# Designing a minibinder for a Deinococcus putative gamma-glutamylcyclotransferase

The binder covers a surface of loops, helices and short strand segments on a putative gamma-glutamylcyclotransferase from Deinococcus, where charged side chains mix with hydrophobic ones. All structures and binding effects here are computed, not measured.

Target: MGDMRAIVLRSGREFCVSALCRPERRAGGLECGSMVPLLPVFVYGTLLPGERNAHIAAQGGEFTVRPATLRGFRLFDLRPESYPGIVPGAADDLIHGALLTYGPADWEQALALLDELEGVDEMPPVYTREQVRLTLEGGETLTAWVYVYALADRLRQTGAVLVPEGDWRGVADR

Starting binder: GFSRRERDFIQLNIRRAQRLYERYRGNPRARRLFARLIALLEEFLEVGTELPVLRAIWQTLRQLREIYPDDQEVLDLKVPIG

Here is the predicted structure of the unmutated complex.
Amino acid sequence: MGDMRAIVLRSGREFCVSALCRPERRAGGLECGSMVPLLPVFVYGTLLPGERNAHIAAQGGEFTVRPATLRGFRLFDLRPESYPGIVPGAADDLIHGALLTYGPADWEQALALLDELEGVDEMPPVYTREQVRLTLEGGETLTAWVYVYALADRLRQTGAVLVPEGDWRGVADR
Amino acid sequence: GFSRRERDFIQLNIRRAQRLYERYRGNPRARRLFARLIALLEEFLEVGTELPVLRAIWQTLRQLREIYPDDQEVLDLKVPIG
């Protein structure tokens, strides 16, 4: 996809007309016209079980949890904001997290809540929702959704601190 | 509840909003919006990440950014999110 998806670099610190970089999203997800596939959501930060926003994930419905890693991304701790973001990195970089899998009856509601929390529809977007492939323990591969940090200018500023272990849960003062 | 880092960041943004309130209080719409933002940030600090409060904060910030698109201090107002 050449449009604005790799766009973390293009979204700049200001307003992005990113809604026009994709087929026009209808205003608000309430129209229920979404064809967003039901896939697991790879979470790596405040949505992880036991983390600050886990209750938001739970408001979307019931889900199963599987530990997982995502290859090819780097994790930043955004200070002073106190939440993480990932962006593309070297091929052997790893992010540790979990897959949340919602049931079909809950998926539309869960997706809407997660997109809202992650600021997908903000101008400029705070995160974009992207599909990634993961390989799990045992060799199984699957496709998952992930929220990739979109405010590239913020990453150039002080306080964007690389987490070399790729694991939000290891950040002591989070 | 919020961690110490999160509380400090919210309090920083309350102080930023208070300065901007004073700067722009001669504009009645801006005065009302900054006062609303301050009250919402105080509520957010007390109750934590609750979507209705977050939505109200985001709506208020969007309106302020429309009024002052060139004021970097307005553009820098944020809350902890996901």

Initially, binder helix 1 faces target R52, D77, P80 and D173, helix 3 faces target I56, E116 and E122, and the C-terminal tail reaches target T46 and Y83. Each step mutates the template, the best binder so far.

## Helix 1 and the salt bridges

Step 1 introduces R4Y, R5K and V53L, and predicted binding is stronger. K5 keeps the arginine's salt bridge to target D173, gives up the one to D77 and avoids the like charge of R79. Positions 4 and 53 make no steady contact, while binder L51 gains packing against target E116 and L117. No single mutation can be credited, and all three enter the template.

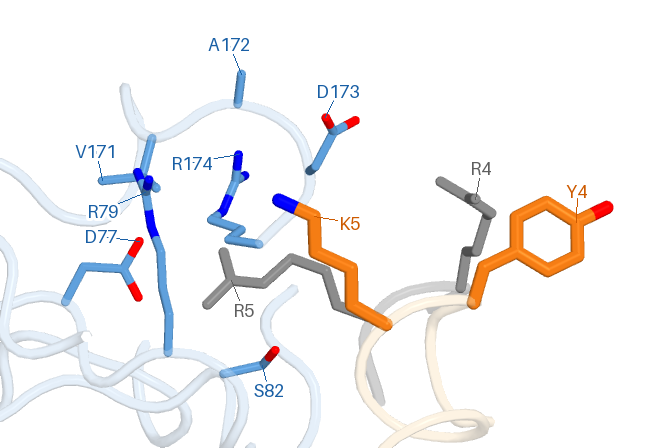
R5K and R4Y near target D77, R79 and D173, with old side chains gray, new ones orange and target residues blue. Dashes in these pictures mark polar contacts in a single prediction; only those that persist from model to model count as bonds in the text.

In step 2, E6Q with R62E is predicted to bind far worse. Q6 hydrogen-bonds to the target backbone but loses the salt bridge to target R52. On helix 3, E62 loses the bridge to target E122. Removing complementary charges is the likely cost, and the template stays.

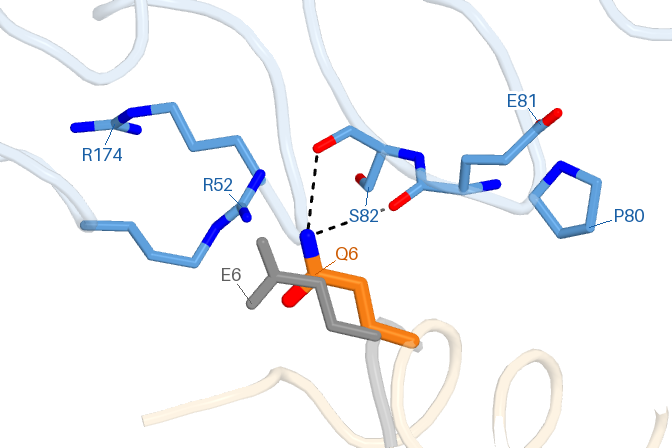
E6Q near target R52, E81 and S82.

## The tail and helix 3

Step 3 combines R55Q, K78I and I81L, and predicted binding is much weaker. The template's R55 pairs with target E116, its K78 pairs with target E81, and its I81 nestles against target Y83, E118, V126 and Y127. The variant cannot be placed reliably, so its contacts are unknown.

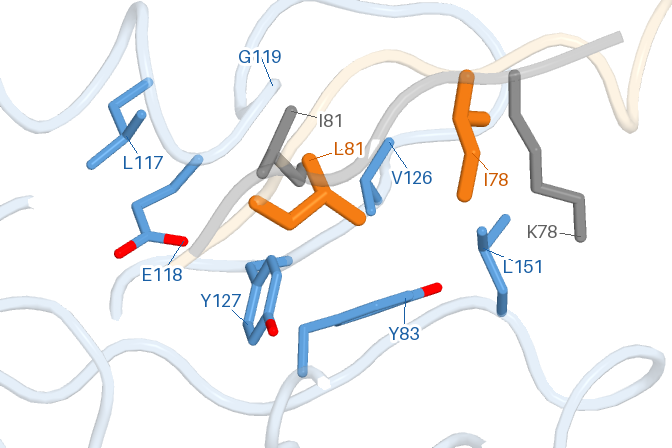
I81L and K78I near target Y83, V126 and Y127.

With L51R and I81F in step 4, the modelled interface deteriorates sharply. L51 lies against target I56, L113, E116 and L117, whereas R51 retains only L113, suggesting that charge suits this largely hydrophobic patch poorly. The bulkier F81 trades isoleucine's packing partners for target L117.

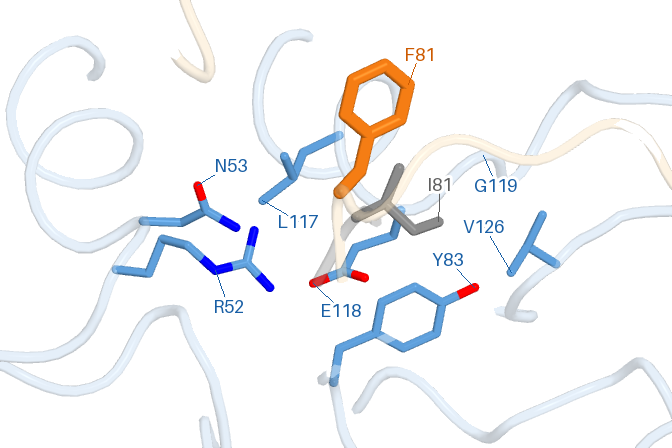
I81F near target Y83, L117 and V126.

Step 5, comprising E6Q, T49S and I81L, is predicted to be strongly deleterious. Q6 again lacks the bridge to target R52, and L81 no longer reaches target E118 or Y127. In the loop before helix 3, S49 preserves threonine's hydrogen bonds to target N53 and H55, so the clearer losses lie elsewhere.

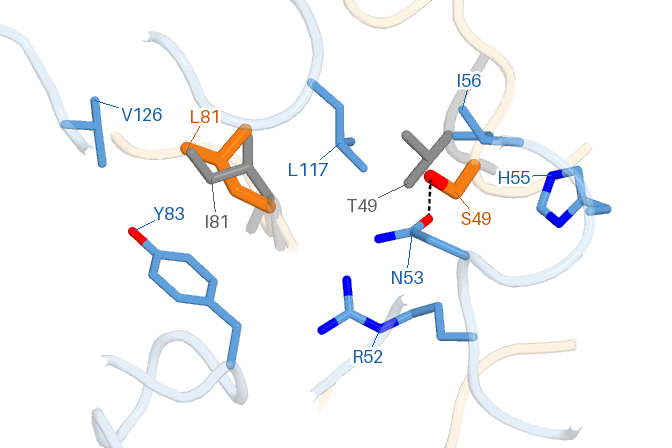
I81L and T49S near target N53, H55 and Y83.

R62Y, V79I and G82Y, in step 6, are predicted to bind far worse. Tyrosine cannot reproduce R62's salt bridge to target E122. In the template, V79 only grazes target Y83, and G82 hydrogen-bonds to target T46 through its backbone. No dependable binding geometry emerges, leaving the cause uncertain.

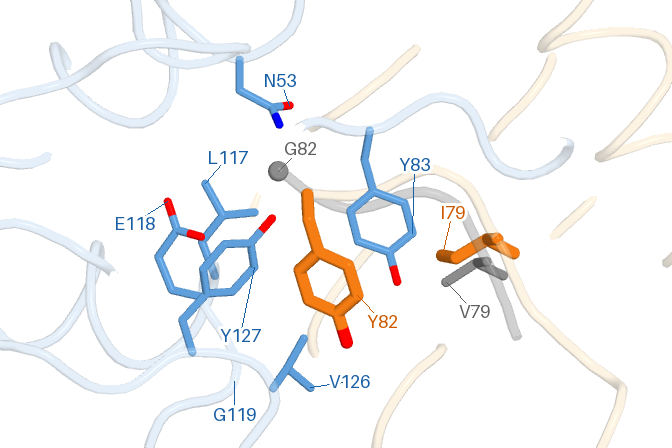
G82Y and V79I near target Y83, E118 and Y127.

## Helix 1 and the binder's loops

Step 7 pairs K5R with K78Q, and the modelled interface improves. The restored arginine bridges target D77 as well as D173. Q78 exchanges a salt bridge to target E81 for a hydrogen bond to Y83, and escapes the like charge of target R154. Either mutation could be responsible, and both are carried forward.

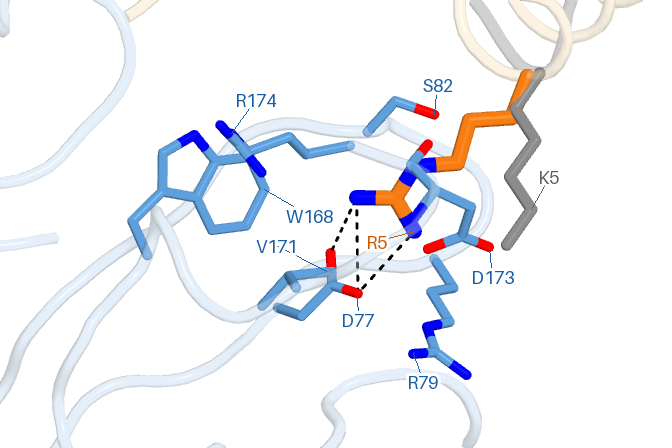
K5R near target D77, R79 and D173.

Predicted binding is much weaker in step 8, with E50S, W58Y and V79S. The smaller Y58 keeps tryptophan's contact with target E122 but not G119, and both serines lose faint contacts. The binder also shifts, separating Q78 from its hydrogen bond to target Y83, so the cost may be distributed.

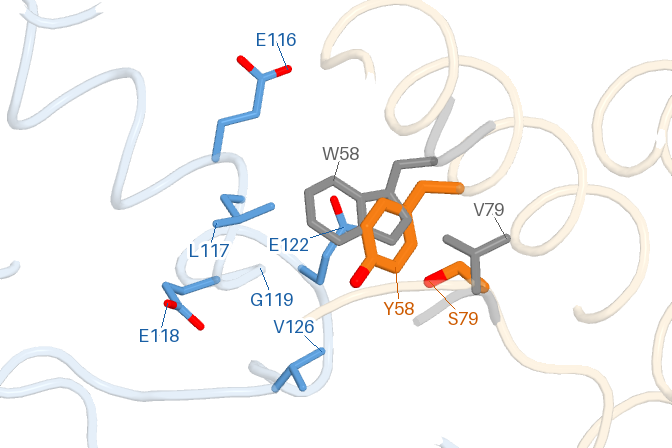
W58Y and V79S near target G119 and E122.

Step 9 makes G1A and T49V, which together are predicted to be highly deleterious. Position 1 merely brushes target R52 either way. V49 rests against target N53 and I56 but, lacking a hydroxyl, loses the side-chain hydrogen bond to N53. That may contribute, as may the tail's lost contacts with target E118 and Y127.

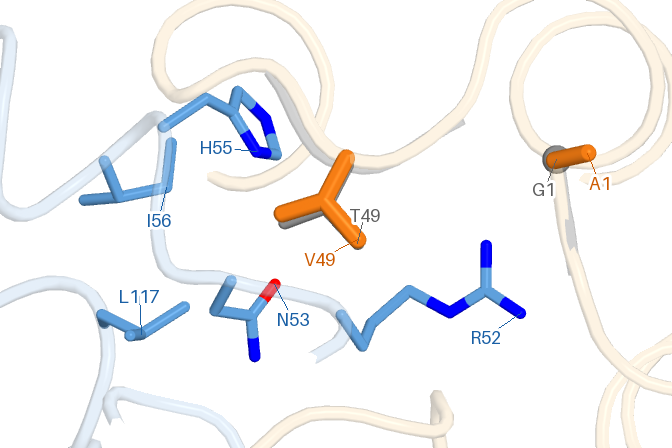
T49V and G1A near target R52, N53 and I56.

After R5I and F9Y in step 10, the modelled interface deteriorates greatly. Y9 lies against target P80 and E81 just as phenylalanine does. I5 touches only target P80, abandoning the bridges to D77 and D173. Since lysine and arginine both appear in favored designs, positive charge probably matters here.

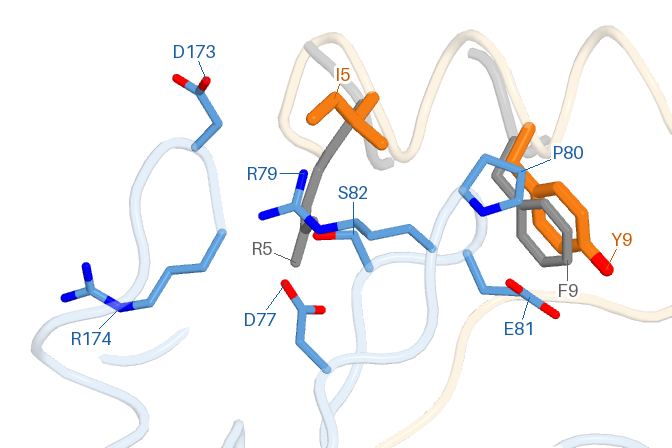
R5I and F9Y near target D77, P80 and D173.

## Around the target's acidic stretch

Step 11 brings W58D and G82K, and predicted binding is far weaker. D58 replaces tryptophan's packing with a negative charge beside target E122. K82 bridges to that glutamate, but binder R62 stops doing so, and position 82 loses its backbone bond to target E118. Repulsion and a rearranged tail are both plausible causes.

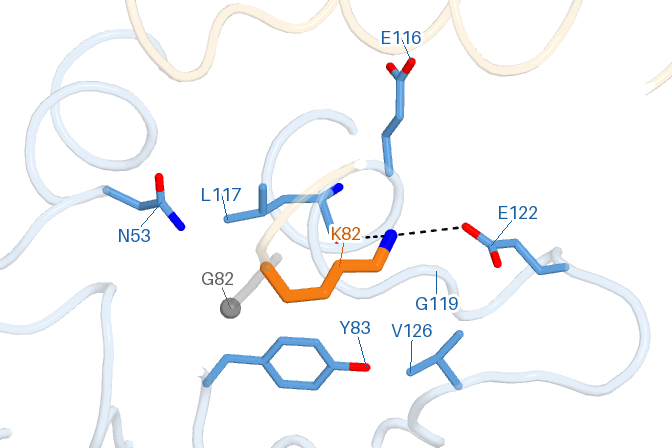
G82K near target Y83, L117 and E122.

Q78D with I81V, in step 12, is predicted to be about neutral, and the template is unchanged. D78 keeps the hydrogen bond to target Y83, although it sits near the like charge of E81. The smaller V81 packs only against Y83 but gains a backbone bond to target T46. Reduced packing at position 81 can apparently be offset.

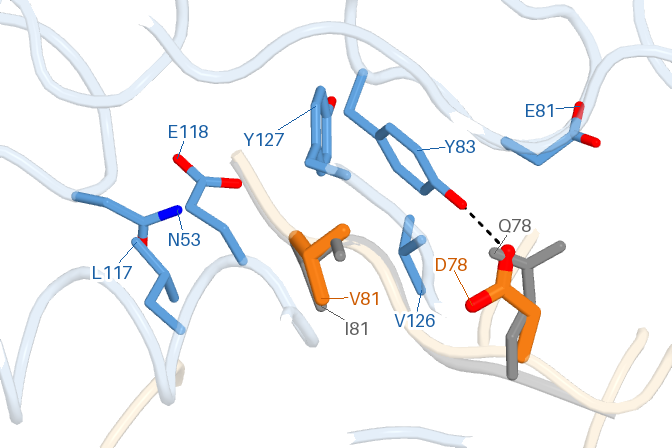
I81V and Q78D near target E81, Y83 and V126.

The step 13 variant, E6Y with G82Y, is predicted to bind much worse. Y6 touches target R52 without a salt bridge. Y82 gains packing against target Y83, E118, V126 and Y127 but loses the backbone bond to E118. Binder L51 and L54 also leave target L117, so the added bulk may unsettle helix 3.

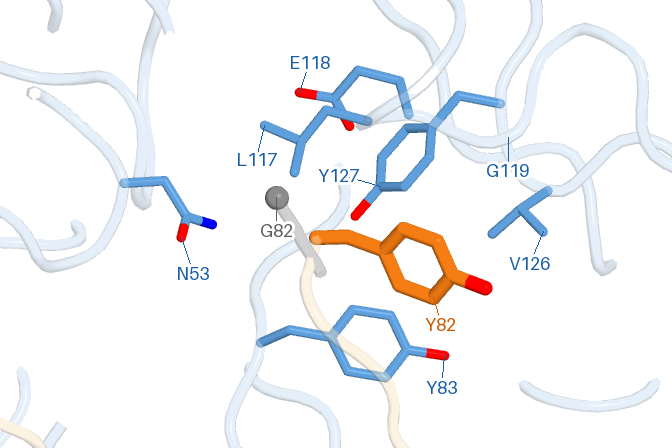
G82Y near target Y83, V126 and Y127.

Step 14 introduces L41I and W58R, and predicted binding is stronger. Position 41, on helix 2, has no steady target contact before or after. R58 loses tryptophan's contact with target G119 but still lies against E122 and adds hydrogen bonds to the backbone of target E116 and L117. A long, positive donor plausibly suits this acidic helix end, though its effect is not isolated. Both mutations join the template.

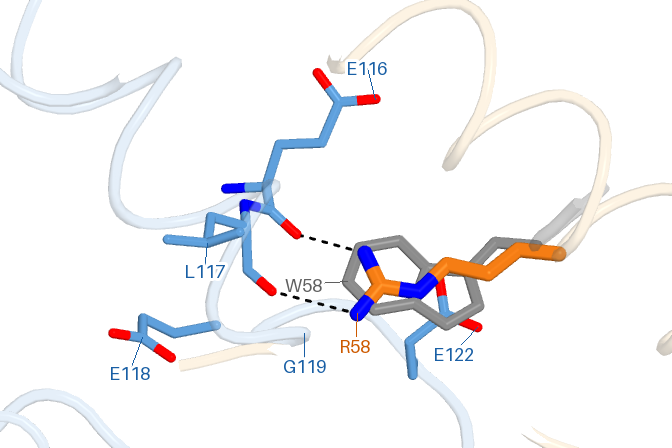
W58R near target E116, L117 and E122.

In step 15, E6Q with T49N is predicted to be deleterious. Q6 hydrogen-bonds to target R52 instead of forming a salt bridge. N49 retains the bonds to target N53 and H55 but loses threonine's bond to R52 and its packing against N53. Both mutations thus appear to loosen the hold around R52.

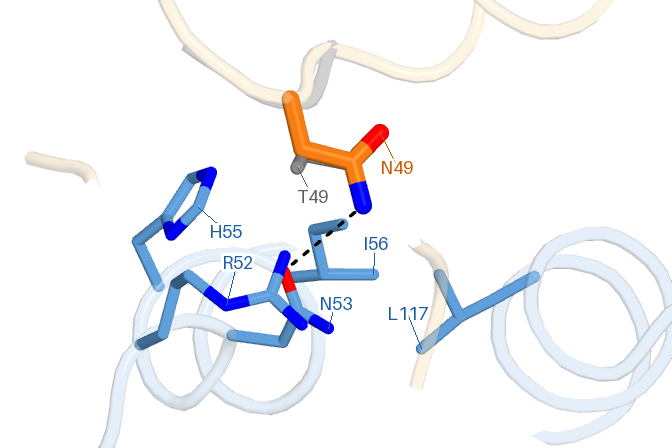
T49N near target R52, N53 and H55.

With R55Q and G82A in step 16, the design is predicted to bind worse. Q55 hardly reaches target E116, losing the salt bridge. A82 packs against target E118 and Y127 in place of glycine's backbone bonds to them, and binder I81 loses both contacts. Even a methyl group may crowd the tail.

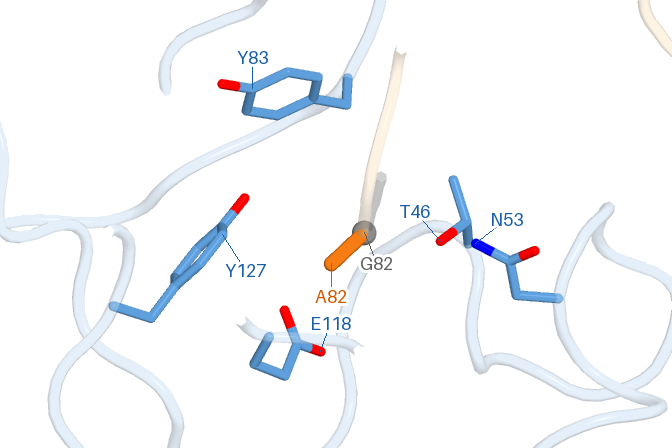
G82A near target T46, E118 and Y127.

## What this target wants

The best design is the step 14 template, carrying R4Y, L41I, V53L, W58R and K78Q. Its interface is modelled with confidence, and it is predicted to bind far better than the start.

Final binder: GFSYRERDFIQLNIRRAQRLYERYRGNPRARRLFARLIALIEEFLEVGTELPLLRAIRQTLRQLREIYPDDQEVLDLQVPIG

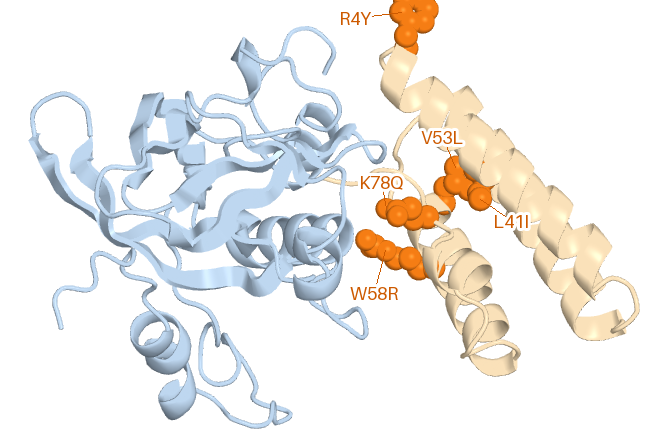
The final complex, with the target pale blue, the binder pale orange and side chains that differ from the start as orange spheres.

Because mutations come in groups, individual preferences are inferences. The predictions favor complementary charge: a positive side chain at binder position 5 for target D77 and D173, glutamate at 6 for target R52, and arginines at 55, 58 and 62 along target E116 to E122.

They also favor hydrophobic L51 and L54 against the patch around target L117, an aromatic ring at 9 against target P80, and threonine at 49 beside target N53. The tail suits a polar residue at 78, isoleucine or possibly valine at 81 against target Y83, and glycine at 82, whose backbone bonds to target T46, E118 and Y127.

The predictions argue against neutralizing positions 5, 6, 55 or 62, placing acids near target E122, putting charge at 51, using leucine or phenylalanine at 81, or adding a side chain at 82.